The starting design was an 80-residue helical minibinder set against a bacterial Type VII secretion system protein EssD-like domain-containing protein.

Target sequence: MVHNGYTRGSHFDEKGKLKPNQSYKAGKNQYDYTTDAQGRLKTAKADKLKMSGEDRLPHKKSTPGKLKGDHAGHLIGDRFGGSPDYDNLVSQTSKVNLSEFKKLENQWAKALDGVPPKDVKVNIKVNYPDAVSKRPSSFDVRYTIDGKPYRQVLTN

Starting binder sequence: GFTPEQVYEALIKLAEKRGVDEDEAQDIFERMVDKQNRAGNEADLYEIDSSFKDQLREAFSASDELKELAEALIEYLKSQ

This is the structural model for those sequences.
């Protein structure tokens, strides 16, 4: 097993930017991510979403393409063990961060905490308005709860 | 009532005006919301009632500066 703080972050370059065309695992629960040819977050996937069980961690704030009033928002939430670093954070409007993603996360948490607990799978695709923008234009959120499929597109 | 984003925007504006660290204020607010959600008390709208005020005061209790920020936020929201 390679044990090195830098190798655990090998999807980051020496300047702390995401490398292009990566597939990596990140966060406490080791969810799956990809980057596109421009080094932008492209997908975040939880084959089995899990509750973290720990208190919310402080997270990085300086997400790429951040506009005034934007939030650094998690693709996969902290409550599910999503990373607090730029390998899981994108620039989001306050409405997307505090309301739209939050509602989905609450639905998933309730399913995971249900009686009996339900299986939740999540696949988030991040869309951009062009090849140079670093701020997402929308999020295509596809998920299943006990195998039942759902989809919601969040405009950013 | 007020949406979480309305409360957040007011909080950050007040933090900026008072010279309070905006990243710290953001982290505190997000933790408060996360605690509500974990307890099954998520809200689409906040009412400025004793429960909400108590939560803000508890969340922003680490320093006099933060306590004053919470009180300023409560006063602002009550005024509209």
């Amino acid at each position: 097993m390679v044990h090195n703080g830098y190798t655990r972050g090998s999807h980051f370059d020496e300047k702390g930017k995401l490398k292009p065309n990566q597939s990596y695992k990140a966060g406490k629960n080791q969810y799956d991510y990809t980057t596109d040819a421009q080094g932008r977050l492209k997908t975040a996937k939880a084959d089995k979403l899990k509750m973290s069980g720990e208190d919310r961690l402080p997270h990085k704030k300086s997400t790429p393409g951040k506009l005034k009033g934007d939030h650094a928002g998690h693709l996969i939430g902290d409550r599910f063990g999503g990373s607090p670093d730029y390998d899981n954070l994108v620039s989001q409007t306050s409405k997307v961060n505090l309301s739209e993603f939050k509602k989905l996360e609450n639905q998933w948490a309730k399913a995971l905490d249900g009686v009996p607990p339900k299986d939740v799978k999540v696949n988030i695709k991040v869309n951009y308005p062009d090849a140079v923008s670093k701020r997402p234009s929308s999020f295509d959120v596809r998920y299943t709860i006990d195998g039942k499929p759902y989809r919601q597109v969040l405009t950013n | 009532g007020f949406t979480p984003e309305q409360v957040y925007e007011a909080l950050i504006k007040l933090a900026e005006k008072r010279g309070v660290d905006e990243d710290e204020a953001q982290d505190i607010f997000e933790r408060m919301v996360d605690k509500q959600n974990r307890a099954g008390n998520e809200a689409d709208l906040y009412e400025i009632d004793s429960s909400f005020k108590d939560q803000l005061r508890e969340a922003f209790s680490a320093s006099d500066e933060l306590k004053e920020l919470a009180e300023a936020l409560i006063e602002y929201l009550k005024s509209q």

All structures and effects on binding described here were computational predictions, not measurements.

The binder's first helix placed Glu5 and Glu9 at target Ser94, and Tyr8 against target His71 and Leu98. Its second helix presented an acidic face to a basic target loop, with salt bridges from Asp27 to target Lys61 and from Glu30 to target Arg56. Beyond that helix, binder Glu42 reached target Asn106 and Lys110.

## Design 1: positions 5, 23, 27 and 37

The binder received four changes: Glu5 to Asp, Asp23 to Lys, Asp27 to Ala and Asn37 to Tyr. Glu5 had touched target Ser94, both aspartates had met Lys61, and Asn37 had grazed Arg79, Lys102 and Asn106. The result was expected to be a far weaker binder, and no reliable pose emerged. Removing negative charge near target Lys61 may have contributed, but no change could be singled out.

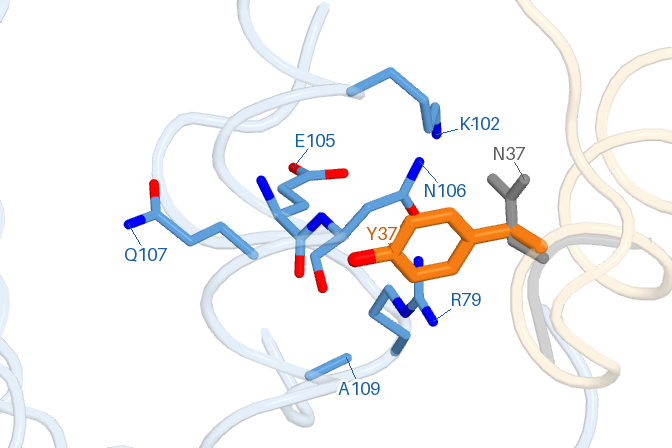
Binder Asn37 to Tyr, overlaid on the earlier pose, with the old side chain gray, the new one orange and target residues including Arg79, Lys102 and Asn106 blue. Here and below, any dashes link polar atoms that lie close in one sampled model; the text goes by what most predictions agree on, which may be fewer bonds.

## Design 2: position 42

Again from the start, binder Glu42, which lay against target Asn106 and paired with Lys110, was changed to Asp. This was predicted to be advantageous and gave the best design so far. Asp42 kept both contacts, while binder Glu5 gained a hydrogen bond to target Ser99. The local contacts did not explain the gain.

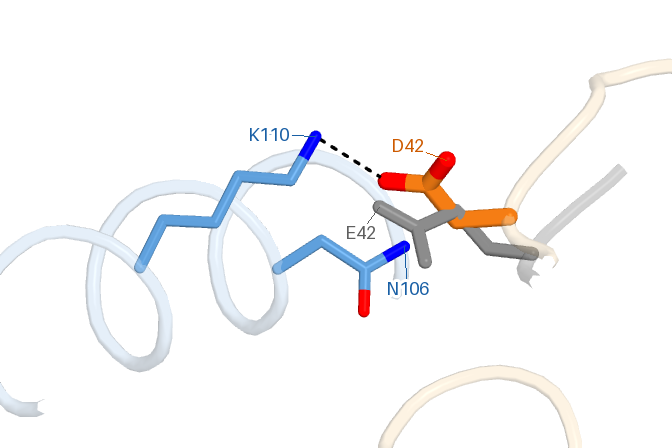
Binder Glu42 to Asp beside target Asn106 and Lys110.

## Design 3: position 5

Binder Glu5 to Lys replaced the acid that touched target Ser94 and hydrogen-bonded to Ser99. The change was predicted to diminish binding sharply, and the binder could not be placed with confidence. Lysine cannot accept a hydrogen bond as a carboxylate does, and nearby target Lys95 may have repelled it.

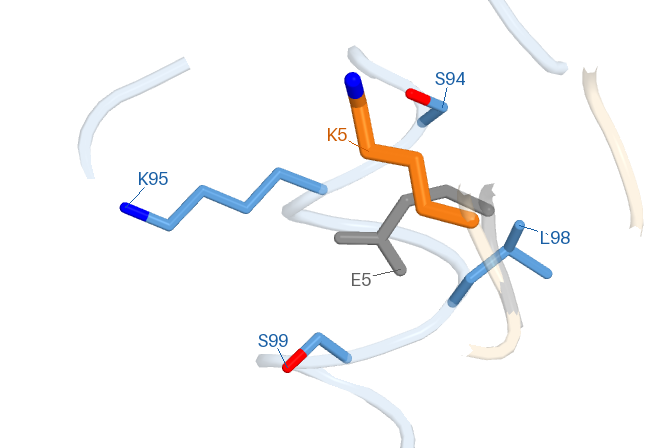
Binder Glu5 to Lys with target Ser94, Lys95, Leu98 and Ser99.

## Design 4: positions 8 and 28

Binder Tyr8 to Asp was combined with Ile28 to Arg. The tyrosine had rested on target His71 and Leu98, whereas Ile28 had no lasting target contact. The pair was expected to enhance affinity greatly, and both changes entered the best design so far.

Asp8 hydrogen-bonded to target His71 and fitted against Ser94 and Leu98. Binder Glu16 and Glu22 gained salt bridges to target Lys68, Gln26 left target Lys61 for the backbone of Asp70, and Asp27 lost contact with target Pro58. Replacing a bulky ring with a short hydrogen-bond acceptor probably let the helices settle differently, although Arg28 was never assessed separately.

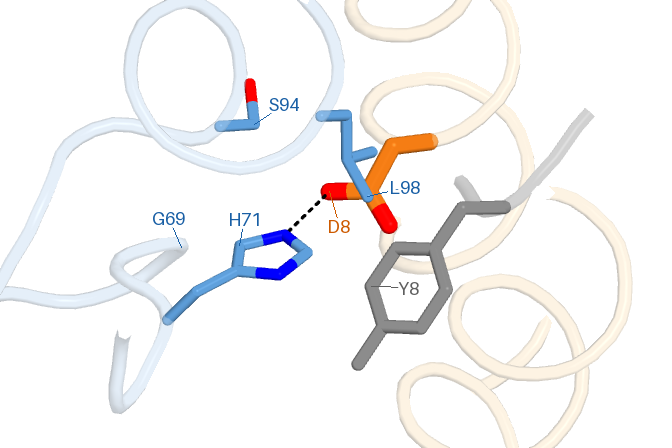
Binder Tyr8 to Asp among target Gly69, His71, Ser94 and Leu98.

## Design 5: positions 4 and 5

The changes were binder Pro4 to Met and Glu5 to Arg. Pro4 had contacted target Leu98, and Glu5 had met Ser94, Lys95 and Ser99. Together they were predicted to be severely damaging. Met4 reached target Leu98 and Ser99, but Arg5 only brushed Ser94 and Lys95. As in design 3, a positive charge beside target Lys95 was a plausible cause.

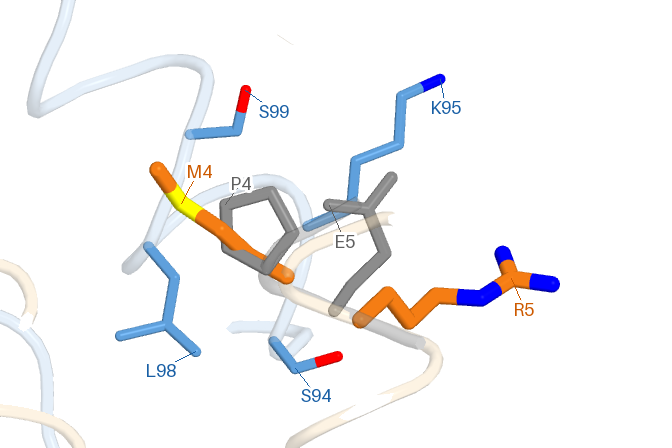
Binder Pro4 to Met and Glu5 to Arg near target Ser94, Lys95, Leu98 and Ser99.

## Design 6: position 42

Binder Asp42, by now hydrogen-bonded to target Asn106, was changed back to Glu. The reversal was predicted to be tolerated, with no clear gain, and Asp42 was retained. Glu42 still touched Asn106 without the hydrogen bond, suggesting that this bond mattered little in the current pose.

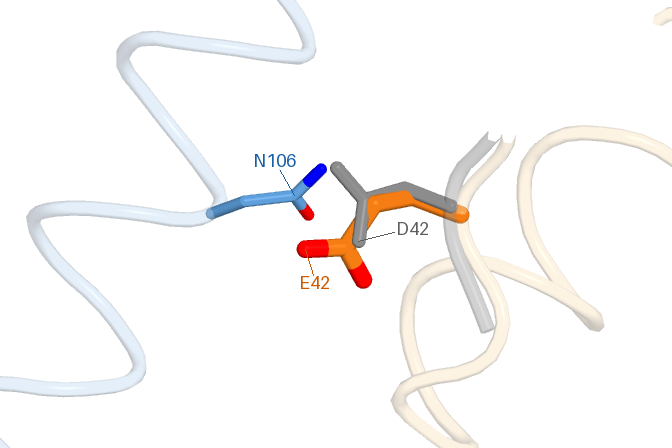
Binder Asp42 to Glu next to target Asn106.

## Design 7: position 8

Binder Asp8 to Pro replaced the side chain that hydrogen-bonded to target His71 and lay against Ser94 and Leu98. This was expected to hurt considerably. Proline preserved the packing but not the hydrogen bond, and binder Glu5 lost its bond to target Ser99. The missing carboxylate was a likely cause, though proline can also distort a helix.

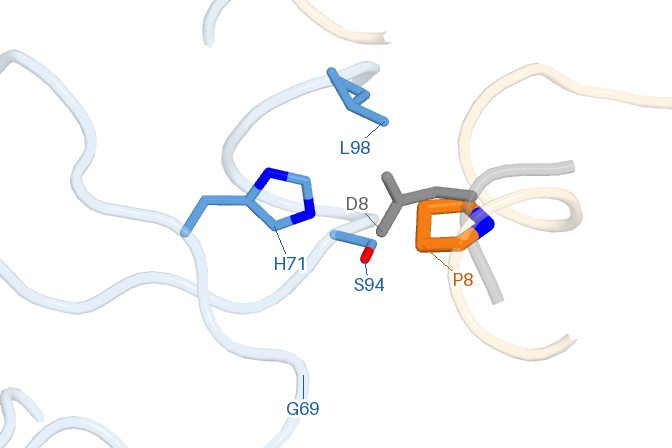
Binder Asp8 to Pro with target Gly69, His71, Ser94 and Leu98.

## Design 8: positions 8 and 13

Binder Asp8, the partner of target His71, was changed to Asn, and Lys13, which had no regular target partner, to Glu. This design was expected to be a weaker binder. Asn8 kept the packing but hydrogen-bonded to target Ser94 instead of His71, and new contacts from binder Asp34 and Asn37 to target Lys102 did not compensate. Since asparagine is nearly the size of aspartate, shape alone seemed insufficient here.

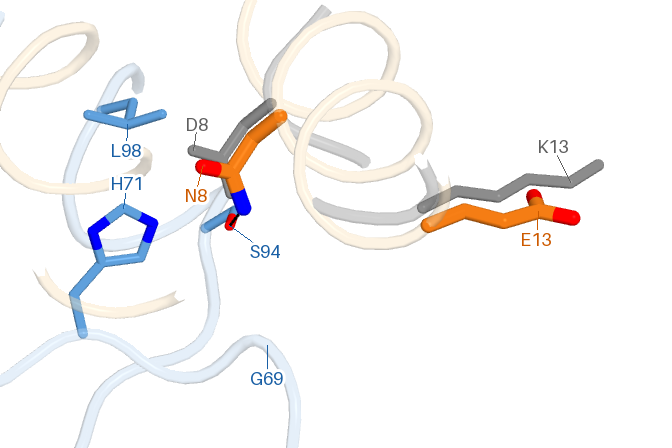
The design with binder Asp8 to Asn and Lys13 to Glu, viewed at target Gly69, His71, Ser94 and Leu98.

## Design 9: positions 27 and 30

On the binder's second helix, Asp27 to Glu accompanied Glu30 to Ile. Asp27 had paired with target Lys61, while Glu30 had paired with Arg56, hydrogen-bonded to His59 and Asn97, and touched Leu98. These changes were expected to reduce affinity steeply. Glu27 maintained its salt bridge, but Ile30 merely leaned on target His71. The loss probably arose at position 30, where a hydrocarbon could not sustain the polar network.

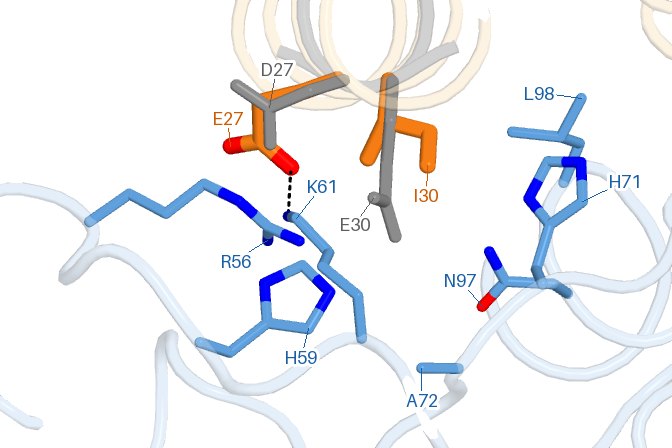
Binder Asp27 to Glu and Glu30 to Ile, with target residues including Arg56, His59, Lys61, His71 and Asn97.

## Design 10: positions 34 and 38

Binder Asp34 to Ala and Arg38 to Thr removed two charges. Asp34 had formed a salt bridge with target Arg56. Arg38 had paired with target Asp78 and bonded to the Glu54 backbone, despite lying against the like-charged Arg56 and Arg79. The combination was predicted to diminish binding.

Ala34 still touched target Arg56 and bonded through its backbone to Lys102, while Thr38 bonded to target Asn106. These neutral contacts apparently could not replace the lost salt bridges, which included one from binder Asp44 to target Lys103.

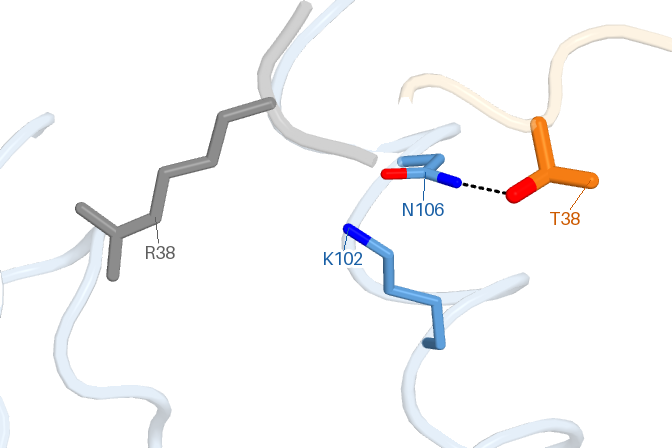
Binder Arg38 to Thr near target Lys102 and Asn106, with the old binder overlaid on the new pose.

## Design 11: position 17

Binder Lys17 to Glu reversed a charge that made no persistent contact with the target. Affinity was expected to stay about the same, and the change was not adopted here. Glu17 found no partner either, so extra negative charge seemed of little use by itself.

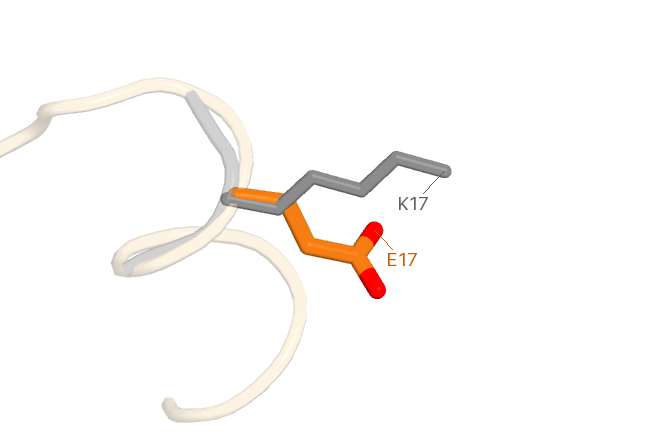
Binder Lys17 to Glu, with no target residue near enough to show.

## Design 12: positions 8 and 26

Binder Asp8 to Ile and Gln26 to Tyr altered two residues hydrogen-bonded to target His71; Gln26 had also bonded to the target backbone at Asp70. A much weaker binder was expected. Ile8 touched only target Leu98, while Tyr26 spread over His71, Ser94 and Leu98 and bonded to Asn97. The ring's broader packing appeared to be a poor exchange for the hydrogen bonds to His71.

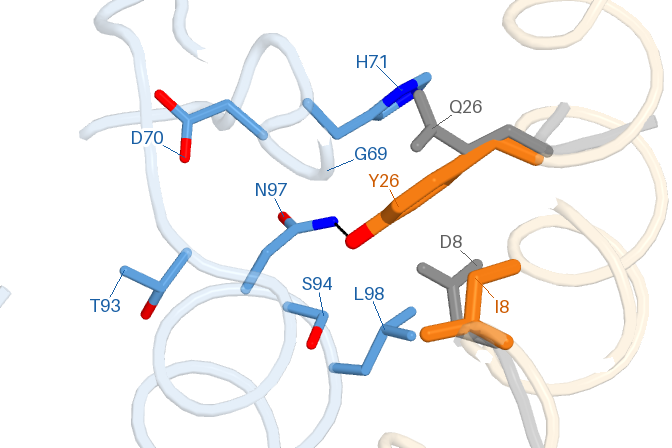
Binder Asp8 to Ile and Gln26 to Tyr, with target residues including Asp70, His71, Ser94, Asn97 and Leu98.

## Design 13: positions 8 and 45

Binder Asp8 to Asn, facing target His71, was now paired with Leu45 to Tyr, at a loop position without stable target contact. The pair was predicted to be damaging. Asn8 again bonded to target Ser94 in place of His71, and Tyr45 remained unengaged. Binder Glu30 also traded its hydrogen bond with target Asn97 for one with His71. The resemblance to design 8 pointed to the shared asparagine.

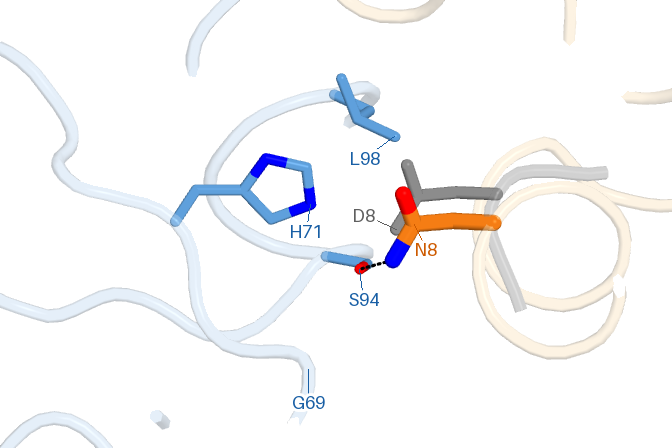
Binder Asp8 to Asn beside target Gly69, His71, Ser94 and Leu98.

## Design 14: positions 18 and 42

Binder Arg18 to Lys and Asp42 to Glu both conserved charge. Arg18 had no consistent target contact, and Asp42 had bonded to target Asn106. The changes were predicted to be roughly neutral and were not kept. Lys18 gained no partner and Glu42 rested against Asn106, much as in design 6.

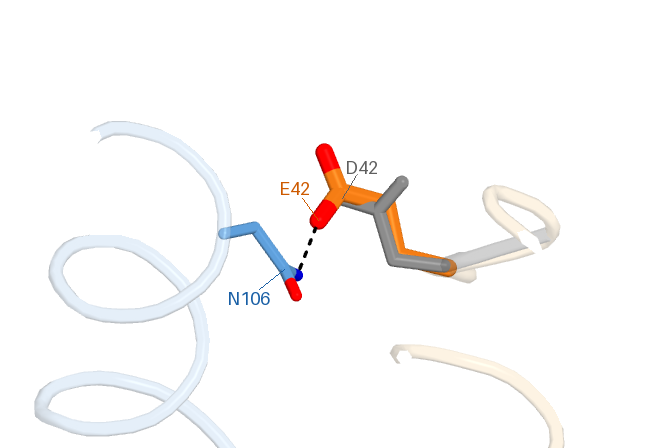
Binder Asp42 to Glu with target Asn106.

## Design 15: positions 6, 45, 47 and 62

Binder Gln6 to Glu, Leu45 to Phe, Glu47 to Asp and Ala62 to Gly all affected residues lacking sustained target contact. They were expected neither to help nor to hurt appreciably, and the best design so far stood. None of the replacements engaged the target, which probably explained the tolerance.

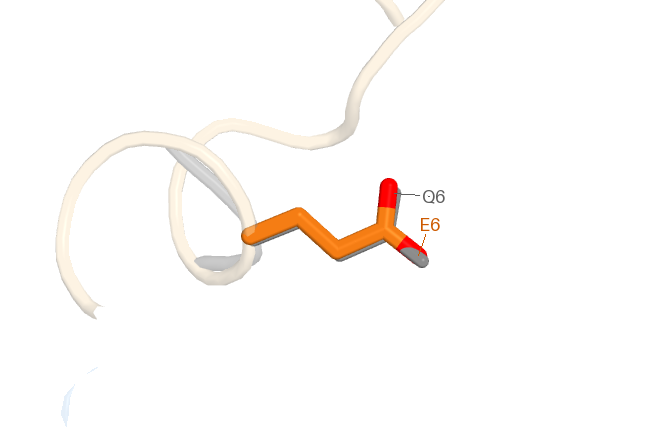
Binder Gln6 to Glu, with no target residue within drawing distance.

## Design 16: positions 8 and 42

Binder Asp8 to Leu and Asp42 to Glu replaced hydrogen-bond partners of target His71 and Asn106, respectively. This was expected to reduce affinity drastically, and no dependable arrangement of the complex was found. Because Glu42 had been tolerated alone, the likely cause was leucine, a larger, nonpolar side chain unable to hydrogen-bond to His71.

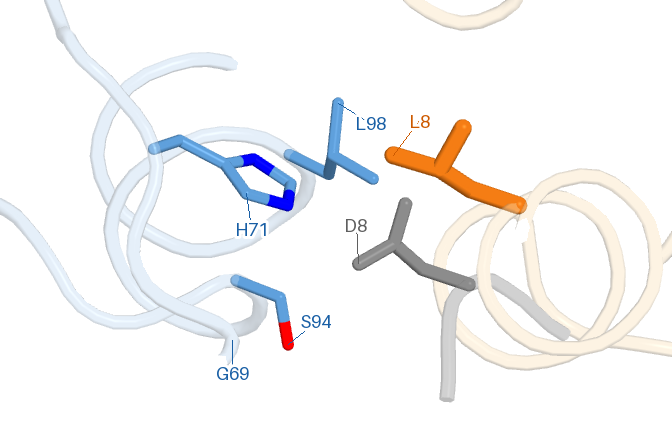
Binder Asp8 to Leu near target Gly69, His71, Ser94 and Leu98.

## Design 17: positions 8, 37, 47 and 80

This design combined binder Asp8 to Tyr, Asn37 to Phe, Glu47 to Val and Gln80 to Arg. Asp8 had bonded to target His71 and Asn37 had touched Asn106; the other two had no regular partners. The set was predicted to be highly damaging.

Phe37 covered target Lys102, Lys103 and Asn106, and Tyr8 again lay on His71 and Leu98. The binder shifted, however, separating its Glu5 from target Ser94 and Ser99 and its Glu16 from target Lys68. Some starting contacts returned, suggesting that the tyrosine partly undid the rearrangement of design 4.

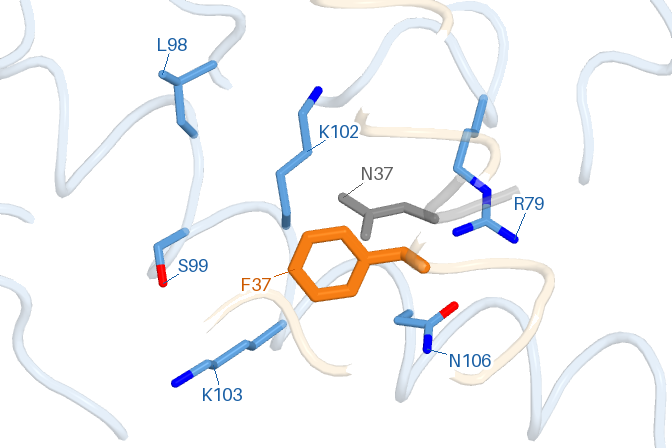
Binder Asn37 to Phe, with target residues including Lys102, Lys103 and Asn106.

## Design 18: positions 17, 37, 42 and 44

The changes were binder Lys17 to Glu, Asn37 to Tyr, Asp42 to Glu and Asp44 to Glu. Lys17 had been unengaged, Asn37 and Asp42 had contacted target Asn106, and Asp44 had paired with target Lys103. The set was predicted to boost binding, and all four passed into the best design so far.

Tyr37 lay across target Lys102, Lys103 and Asn106, and Glu44 added packing to the Lys103 salt bridge. Binder Glu30 and Asp34 gained contacts with target Lys102, although Glu5 and Arg38 lost their hydrogen bonds to target Ser99 and Glu54. Glu17 and Glu42 held no lasting contacts and had each been neutral alone, so the gain probably came from Tyr37, Glu44 or both. An aromatic ring can rest on the hydrocarbon stems of lysines, a benefit that other changes may have masked in designs 1 and 17.

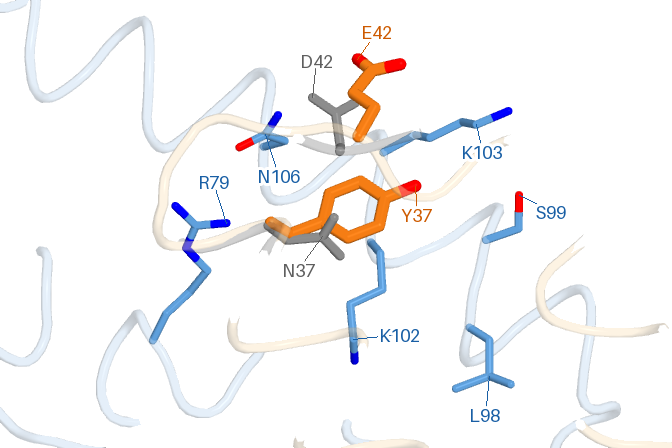
Binder Asn37 to Tyr and Asp42 to Glu, with target residues including Lys102, Lys103 and Asn106.

## Design 19: positions 23 and 29

Binder Asp23 to Thr came with Phe29 to Asn. Asp23 had touched target Lys61 and paired with Lys66, and Phe29 had rested on target Leu98. The pair was expected to hurt and was not retained. Thr23 still met Lys61 but lacked the salt bridge, Asn29 scarcely reached Leu98, and binder Pro4 also lost contact with that leucine. Either the missing charge or the reduced hydrophobic cover could have been responsible.

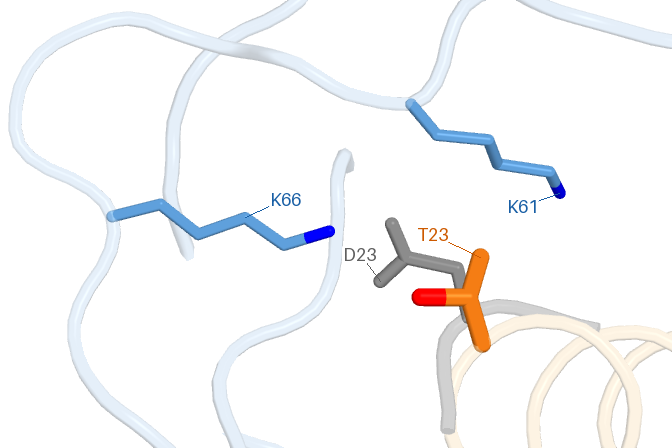
Binder Asp23 to Thr beside target Lys61 and Lys66.

## The resulting interface

Design 18 was the best overall and was expected to be a far stronger binder than the start. It carried Tyr8 to Asp, Lys17 to Glu, Ile28 to Arg, Asn37 to Tyr and Asp44 to Glu, with position 42 restored to Glu.

Final binder sequence: GFTPEQVDEALIKLAEERGVDEDEAQDRFERMVDKQYRAGNEAELYEIDSSFKDQLREAFSASDELKELAEALIEYLKSQ

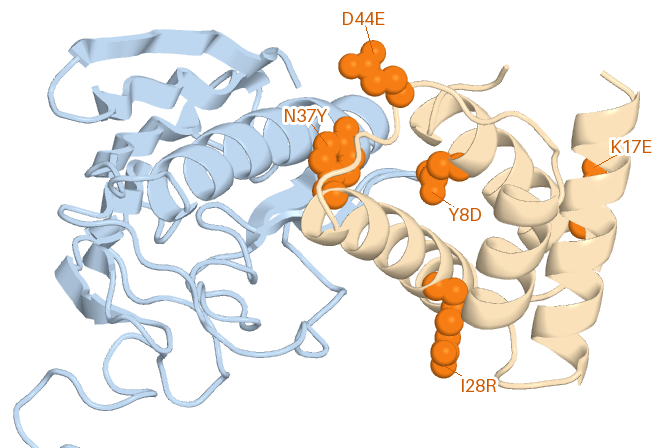
The whole final complex, with the target pale blue, the binder pale orange and side chains that differ from the start as orange spheres.

The predictions favored a binder that met this basic surface with well-placed acids. The clearest preferences were for Asp8, short and able to hydrogen-bond to target His71, and for Glu5 beside target Ser94 and Lys95. Combined changes gave less direct support to binder Gln26 at target His71, Glu30 and Asp34 at Arg56, acids at positions 23 and 27 facing Lys66 and Lys61, and Arg38 opposite Asp78. Binder Glu16 and Glu22 paired with target Lys68 but were never varied.

Alongside these polar contacts, the favored design covered target Leu98 with the nonpolar Pro4, Phe29 and Val33, and set the aromatic Tyr37 and acidic Glu44 against the target helix bearing Lys102 and Lys103. The predictions disfavored a positive charge at binder position 5, every tested alternative to Asp8, and designs that traded the second helix's acids for neutral side chains. Changes confined to positions away from the interface made little predicted difference.